# Designing a minibinder for an LpdD-like protein

How does a small protein grip a surface where lysines and glutamates crowd beside greasy side chains? It must cover the nonpolar parts without stranding charges away from water. That is the problem posed by this largely helical site on an LpdD-like chaperone-like domain-containing protein from Lachnospiraceae. All structures and outcomes here are computed, not measured.

Target: MEKEIIILNKPVKILFTKTECGIEVLITGGDFAHIGAISIVDPKGEICTKTFEGHKDNFISEEWAEKLYEKFQVPVVVSVGIHYDNINSNGIEKIISEMKKALAEVLLFLIKS

Starting binder, 88 residues: SKIKKKLKKLIKEVNKYYIEVLGGADKEITKLIKEAFKAVKKGAPVDEIALILIKVFEEVNQKAPADDKEMNKLDKKFIKILDEVLKN

Structure prediction before any mutation:
């Protein structure tokens, strides 16, 4: 499944797949896409995060991975790479707010499936 | 339910912001807000109402002035309600 949101006048794309055995999520966007953080929840519910760049990407990847695991009790991998040039704290807060609402939408969608 | 009352109140608040701050002339936002009110009136499940409101907030946020404190307050209220909807 694919979803696109316009955040701070730039697209952010969410690709997600759920099977019986796991959930995979890729979130990219802003001024350019990259890989900023990857969070994994294993079958025992243990989370591991690898951060390449930026603090907001790992905050987003961790929150998504934790909440998806909490709801569906399957392994999860979430990769986040959202980059904005010259972002300030208000811009970061807006990105996080939009990603929290997007997570809620994904959770509600998957519950219906 | 208390969640439905919170959602109904939030629809009214975001509609007020839309009209007073954004001018109320966007066809997509008007349609989505009408859908949200209709869903409340017909007694739709909270999940359905929440999904419509997510679309409303997406569209309103695209048009809101940068760093708008009123919009930020609405977002925070909505996120709290979404957390309640998703608990069980």
């Amino acid at each position: 499944m694919e979803k696109e949101i316009i955040i701070l006048n730039k697209p952010v794309k969410i690709l997600f797949t759920k099977t019986e055995c796991g959930i995979e999520v890729l979130i990219t966007g802003g001024d350019f896409a990259h890989i900023g953080a990857i969070s994994i929840v294993d079958p025992k519910g243990e989370i591991c995060t690898k951060t390449f760049e930026g603090h907001k990407d790992n905050f987003i990847s961790e929150e998504w991975a934790e909440k998806l695991y909490e709801k569906f009790q399957v392994p999860v991998v979430v990769s986040v790479g959202i980059h904005y040039d010259n972002i300030n704290s208000n811009g970061i807060e807006k990105i996080i707010s939009e990603m929290k609402k997007a997570l809620a939408e994904v959770l509600l969608f998957l519950i219906k499936s | 339910s208390k969640i439905k009352k919170k959602l109904k109140k939030l629809i009214k608040e975001v509609n007020k912001y839309y009209i007073e701050v954004l001018g109320g002339a966007d066809k997509e936002i008007t349609k989505l807000i009408k859908e949200a009110f209709k869903a409340v009136k017909k007694g739709a499940p909270v999940d359905e109402i929440a999904l419509i409101l997510i679309k409303v907030f997406e569209e309103v946020n695209q048009k809101a002035p940068a760093d708008d404190k009123e919009m930020n307050k609405l977002d925070k209220k909505f996120i709290k309600i979404l957390d309640e909807v998703l608990k069980n």

The binder meets the target mainly through its helices 3 and 4. Each step mutates the binder and compares it with the reference, the best design so far.

## The helical faces and their edges

Step 1. Binder L82, in helix 4, rests against target K101 and A104. Is L82I a predicted gain, loss or wash?

Result: A large loss. The model cannot place the binder reliably. Isoleucine branches closer to the backbone, which may spoil the fit.

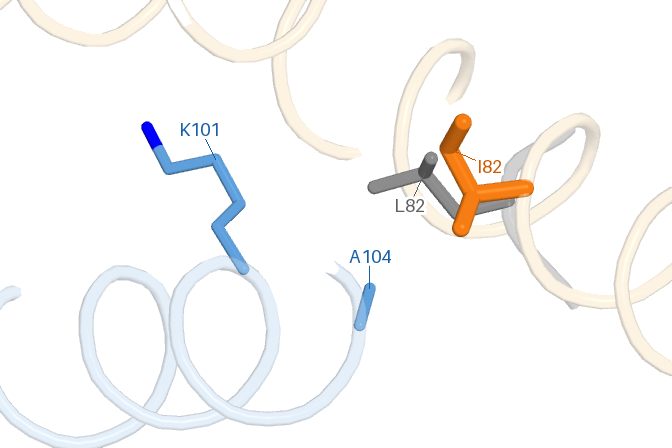
L82I beside target K101 and A104, with the old side chain gray, the new one orange and target residues blue. Each close-up shows one of several predicted models, with close polar atoms joined by dashes; only those that persist from model to model count as bonds in the text.

Step 2. Binder I54, in helix 3, leans on target E105. Would I54R be expected to raise or lower binding?

Result: Lower it, most likely. Arginine forms salt bridges with target E98 and E105 but also presses against positive K101. Repulsion may outweigh the new pairing.

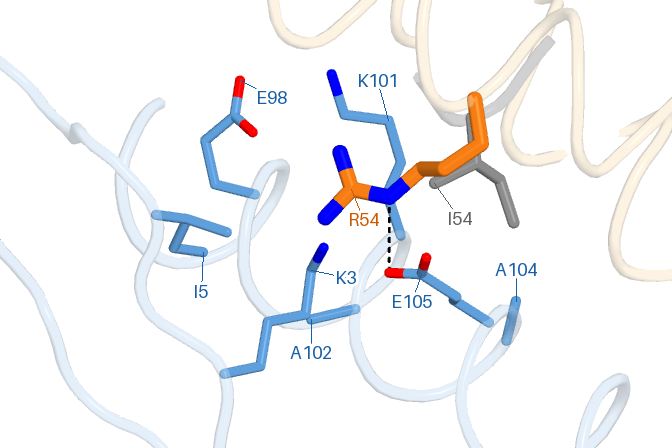
I54R among target E98, K101 and E105.

Step 3. Binder E48, in helix 3, has no steady target partner. How would E48D change predicted engagement?

Result: It strengthens it, and E48D joins the reference. Aspartate forms a salt bridge with target K112, perhaps because its shorter side chain holds the charge in a better place.

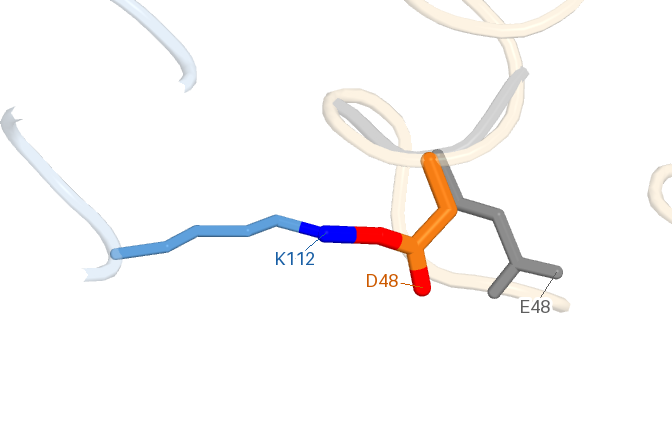
E48D beside target K112.

Step 4. Binder N61, in helix 3, hydrogen-bonds to target K94 and touches E98. L86, in helix 4, covers target A104, L107 and L108. Does N61L/L86D reduce predicted affinity?

Result: Yes, sharply. The binder shifts pose, with L61 against target N88, S89 and N90, and D86 just grazing H55. A charge plausibly suits the greasy patch poorly, though either mutation could be responsible.

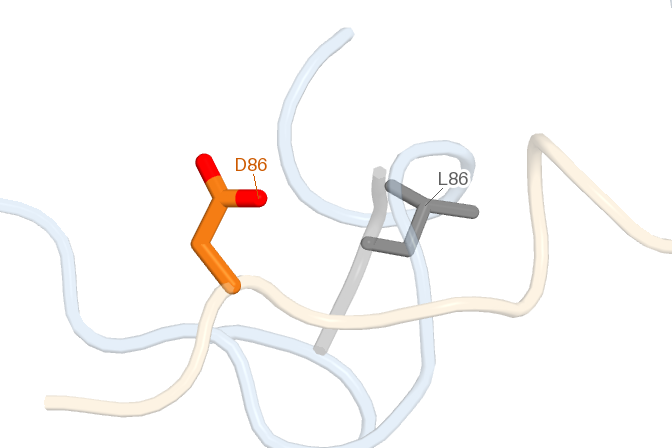
L86D, with the old binder laid onto the new pose and no target residue near enough to draw.

Step 5. Binder D48 pairs with target K112. Would you expect D48S to loosen the hold?

Result: Yes, the predicted hold loosens. Neutral serine only brushes that lysine, suggesting that the salt bridge matters.

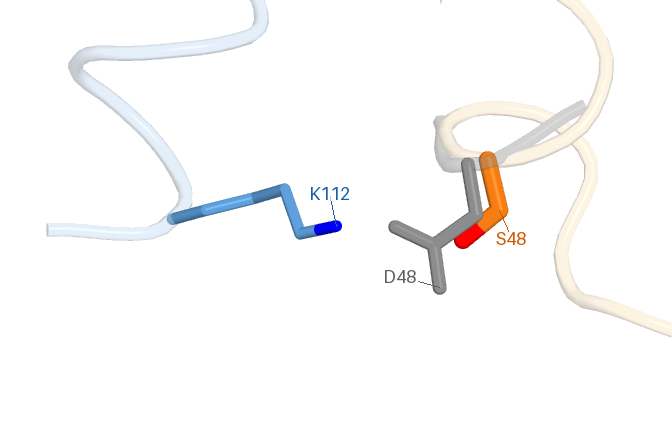
D48S beside target K112.

Step 6. Binder E58, in helix 3, pairs with target K3 and touches I5. Does E58Q favour or disfavour modelled binding?

Result: Neither, it seems, and the reference stays. Glutamine still touches target I5 and exchanges the salt bridge for a hydrogen bond to E105, apparently an even trade.

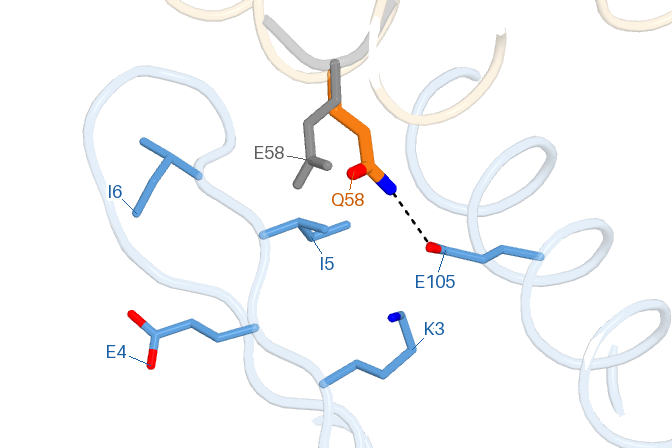
E58Q among target K3, I5 and E105.

Step 7. Binder D83, in helix 4, makes only faint contact with target K67 in this reference. Is D83Q a predicted gain, loss or wash?

Result: A large loss, with no dependable pose. Attraction to the lysine may matter, but so faint a contact does not explain the size of the drop.

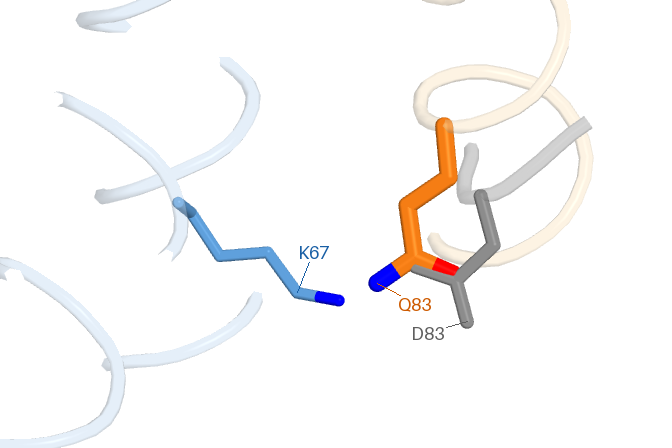
D83Q near target K67.

Step 8. Binder L51, in helix 3, lies against target E105, L108 and K112. Should L51R raise or lower predicted binding?

Result: Lower it, most likely. Arginine hydrogen-bonds to the backbone of target L108 but brings positive charge near K112, whose salt bridge with binder D48 disappears. That disruption probably accounts for the cost.

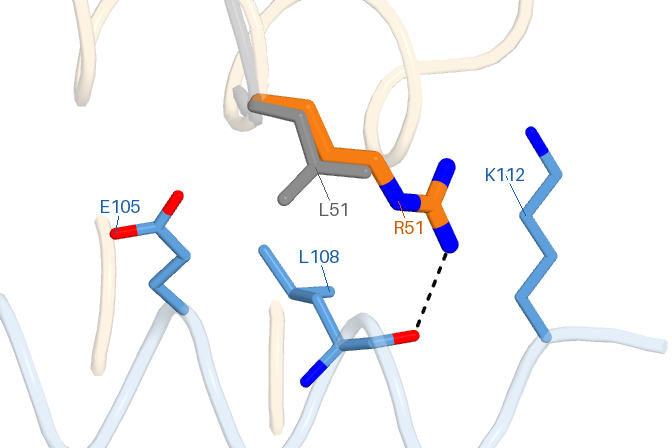
L51R among target E105, L108 and K112.

Step 9. In helix 3, binder F57 skims target K101 and Q62 rests on target I6. How would F57L/Q62E change modelled engagement?

Result: It weakens it greatly. L57 settles against target K101 and E62 still meets I6, so the contacts offer little explanation. A charge beside nonpolar I6 may be costly, but neither mutation is tested alone.

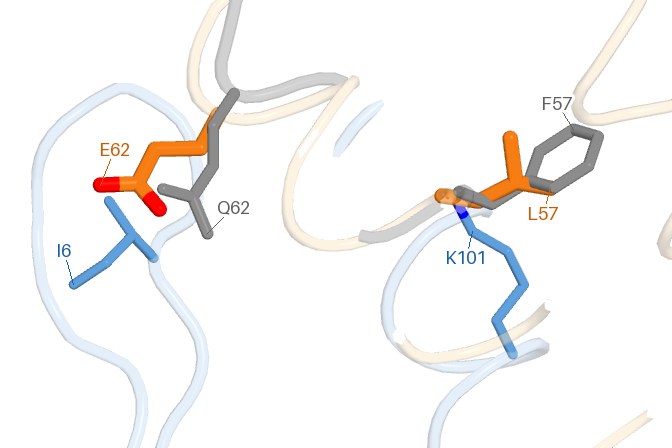
F57L/Q62E with target K101 and I6.

Step 10. Binder D75, in helix 4, pairs with target K94 and K101, while L86 covers target A104, L107 and L108. Does D75Q/L86V reduce predicted affinity?

Result: Yes, substantially. V86 keeps the same neighbours, while Q75 hydrogen-bonds to target K101 but forms no salt bridge. The lost charge is the likelier cause, though the smaller valine may contribute.

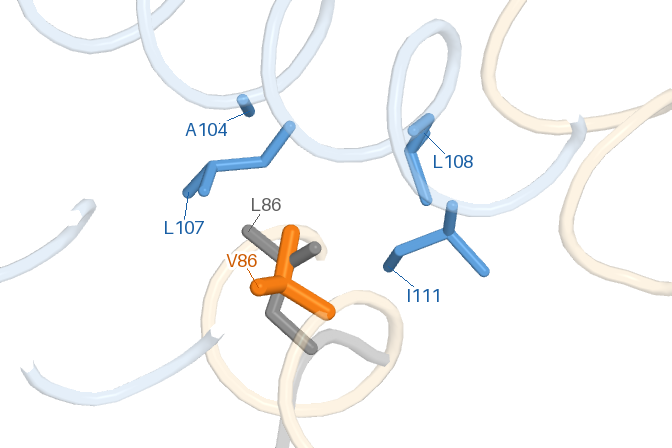
L86V among target A104, L107, L108 and I111.

## The loop and the helix 3 margin

Step 11. Binder D48 pairs with target K112, and loop residue D67 hydrogen-bonds to target N90. Would you expect D48Q/D67H to loosen the hold?

Result: Yes, it is predicted to loosen. Q48 finds no steady partner, and H67 touches target N90 without the hydrogen bond. Step 5 suggests that losing the charge at 48 could be enough.

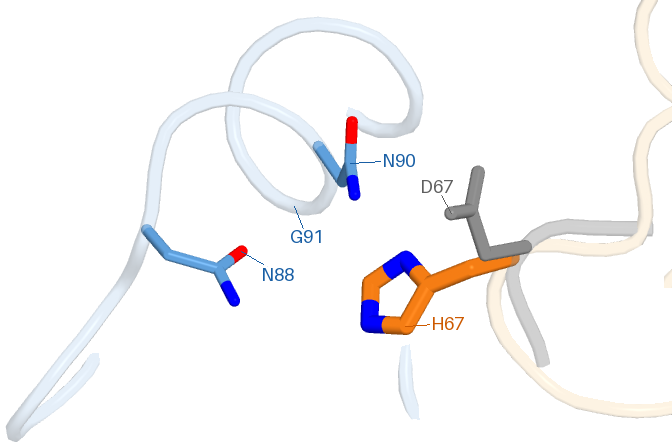
D67H near target N88, N90 and G91.

Step 12. Starting again from binder D67 and its bond to target N90, does D67N alone favour or disfavour predicted binding?

Result: Neither, it seems, so D67 stays. Asparagine keeps the contact but loses the hydrogen bond, implying that both bond and charge are dispensable here.

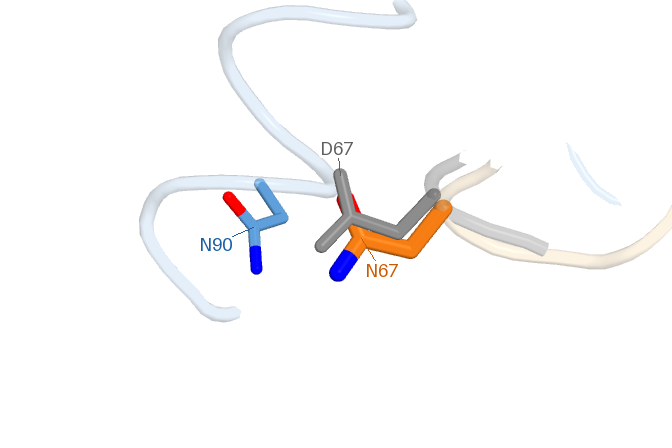
D67N beside target N90.

Step 13. With D48 in place, binder I54 touches target A104 and E105. Is I54R on this background a predicted gain, loss or wash?

Result: A large loss. Arginine again pairs with target E98 and E105 while crowding K101, and it gives up the A104 contact. A compact nonpolar residue seems better suited.

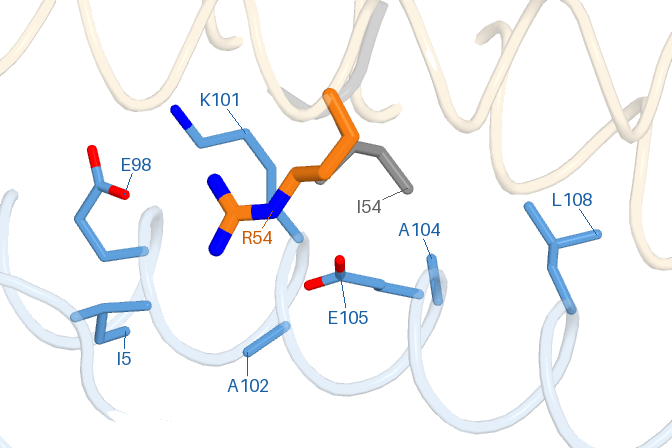
I54R among target E98, K101, A104 and E105.

## Around target K101 and E105

Step 14. Binder F57 grazes target K101, and F78, in helix 4, lies against it. Would F57Y/F78W be expected to raise or lower binding?

Result: Lower it, by a wide margin. W78 keeps its contact and hydrogen-bonds to target E105, while Y57 has no steady partner. Binder L51, N61 and Q62 all lose interactions, so the added bulk may displace helix 3. Neither mutation can be singled out.

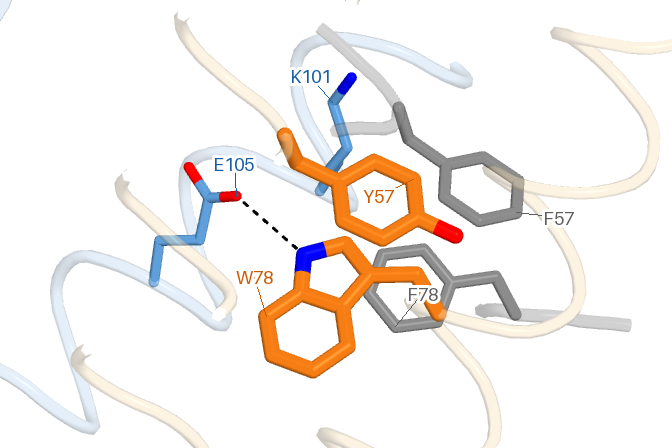
F57Y/F78W near target K101 and E105.

Step 15. Binder L82 sits against target K101 and A104. How would L82Y change predicted engagement?

Result: It weakens it severely, leaving no trustworthy pose. Together with L82I, this suggests a snug space that suits leucine's particular shape.

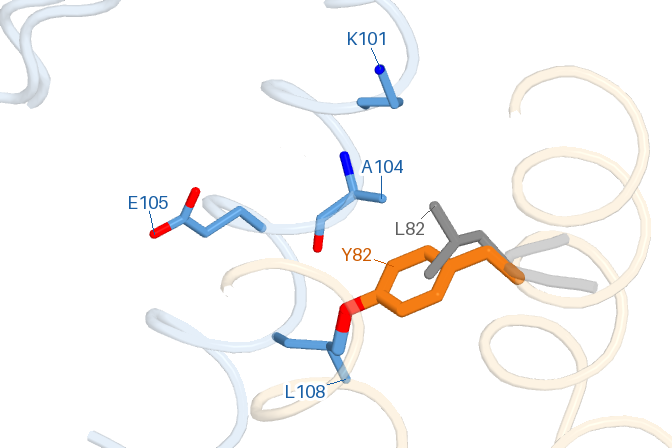
L82Y among target K101, A104, E105 and L108.

Step 16. Binder E58 pairs with target K3 and touches I5, while neighbouring E59 has no steady partner. Does E58R/E59K reduce predicted affinity?

Result: No, it raises it, and both mutations enter the reference. R58 keeps target I5 and forms a salt bridge with E105, while K59 makes no lasting contact. The new bridge is a plausible cause, but the pair also shifts overall charge, so the credit cannot be divided.

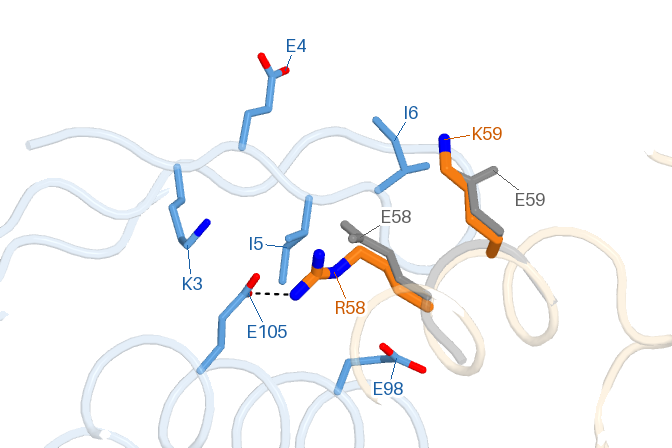
E58R/E59K near target K3, I5 and E105.

Step 17. Binder R58 now touches target I5 and pairs with E105. Would you expect R58L to loosen the hold?

Result: Yes, the modelled hold loosens markedly. Leucine scarcely reaches target I5, E98 or E105. Glutamate, glutamine and arginine each found a polar partner here, which leucine cannot do, and that probably matters.

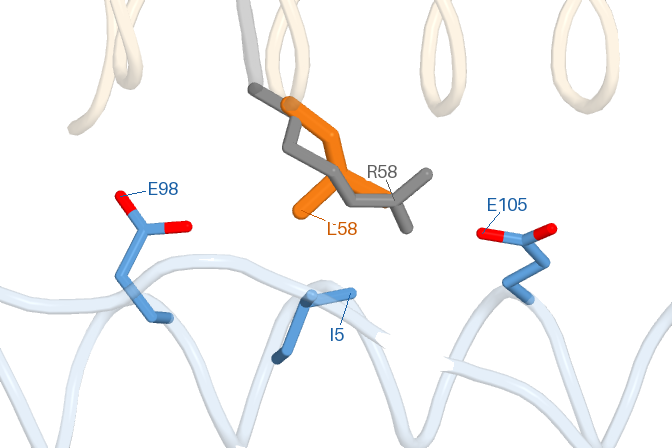
R58L among target I5, E98 and E105.

## The nonpolar contacts

Step 18. Binder L51 rests on target E105 and L108. Does L51M favour or disfavour computed binding?

Result: Neither, it seems, and L51 stays. Methionine keeps the same contacts, probably because it is similarly sized and, unlike arginine, uncharged.

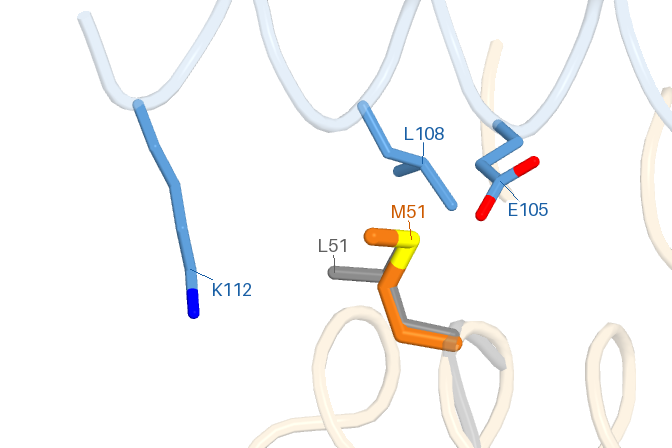
L51M among target E105, L108 and K112.

Step 19. Binder I79, in helix 4, touches target S97 and K100. Is I79M a predicted gain, loss or wash?

Result: A loss. Methionine retains only target K100, and the salt bridge that binder D83 makes with target K67 in this reference disappears. Branched isoleucine may seat the helix better.

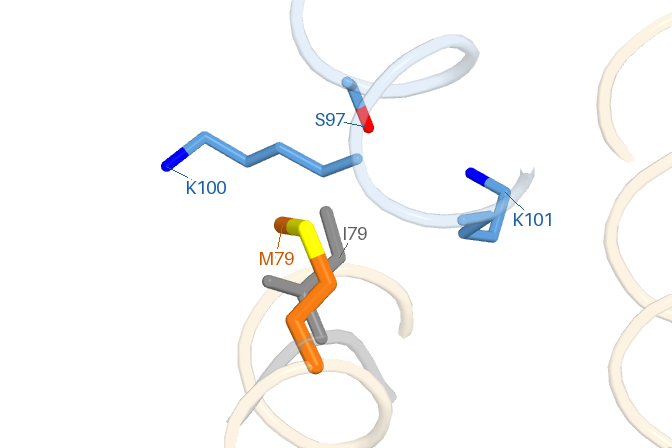
I79M among target S97, K100 and K101.

## What the target wants

The best design carries E48D/E58R/E59K and is predicted to bind far better than the start, through a confidently modelled interface.

Final binder: SKIKKKLKKLIKEVNKYYIEVLGGADKEITKLIKEAFKAVKKGAPVDDIALILIKVFRKVNQKAPADDKEMNKLDKKFIKILDEVLKN

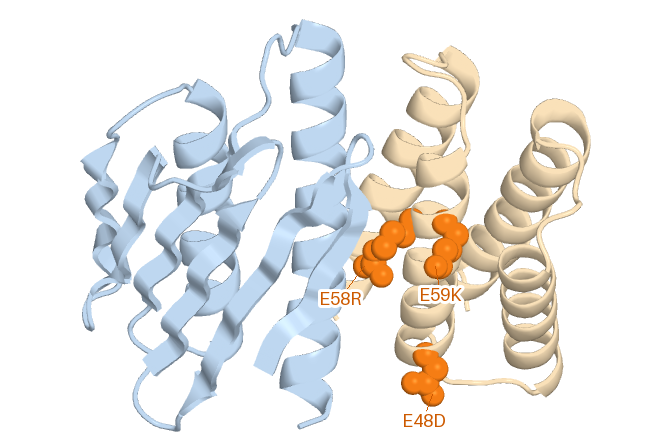
The final complex, with the target pale blue, the binder pale orange and side chains that differ from the start as orange spheres.

The predictions favour a nonpolar strip on the binder: leucine or methionine at 51, isoleucine at 54 and 79, and especially leucine at 82. These cover the target from S97 to L108, including the greasy stems of its charged residues. Binder F78 and L86 extend the strip, though they are mutated only in pairs with other positions.

Around it, the predictions favour matched charges: binder D48 for target K112, R58 (accompanied by K59) for target E105, and D83 near target K67. Binder D75, facing target K94 and K101, also looks worth keeping, on less direct evidence. Loop position 67 accepts aspartate or asparagine.

They disfavour arginine at binder 51 or 54, where target lysines lie close, as well as reshaping 82, leucine at 58, and the larger aromatic pair at 57 and 78. A new salt bridge or hydrogen bond appears to pay only when the surrounding packing and charges accommodate it.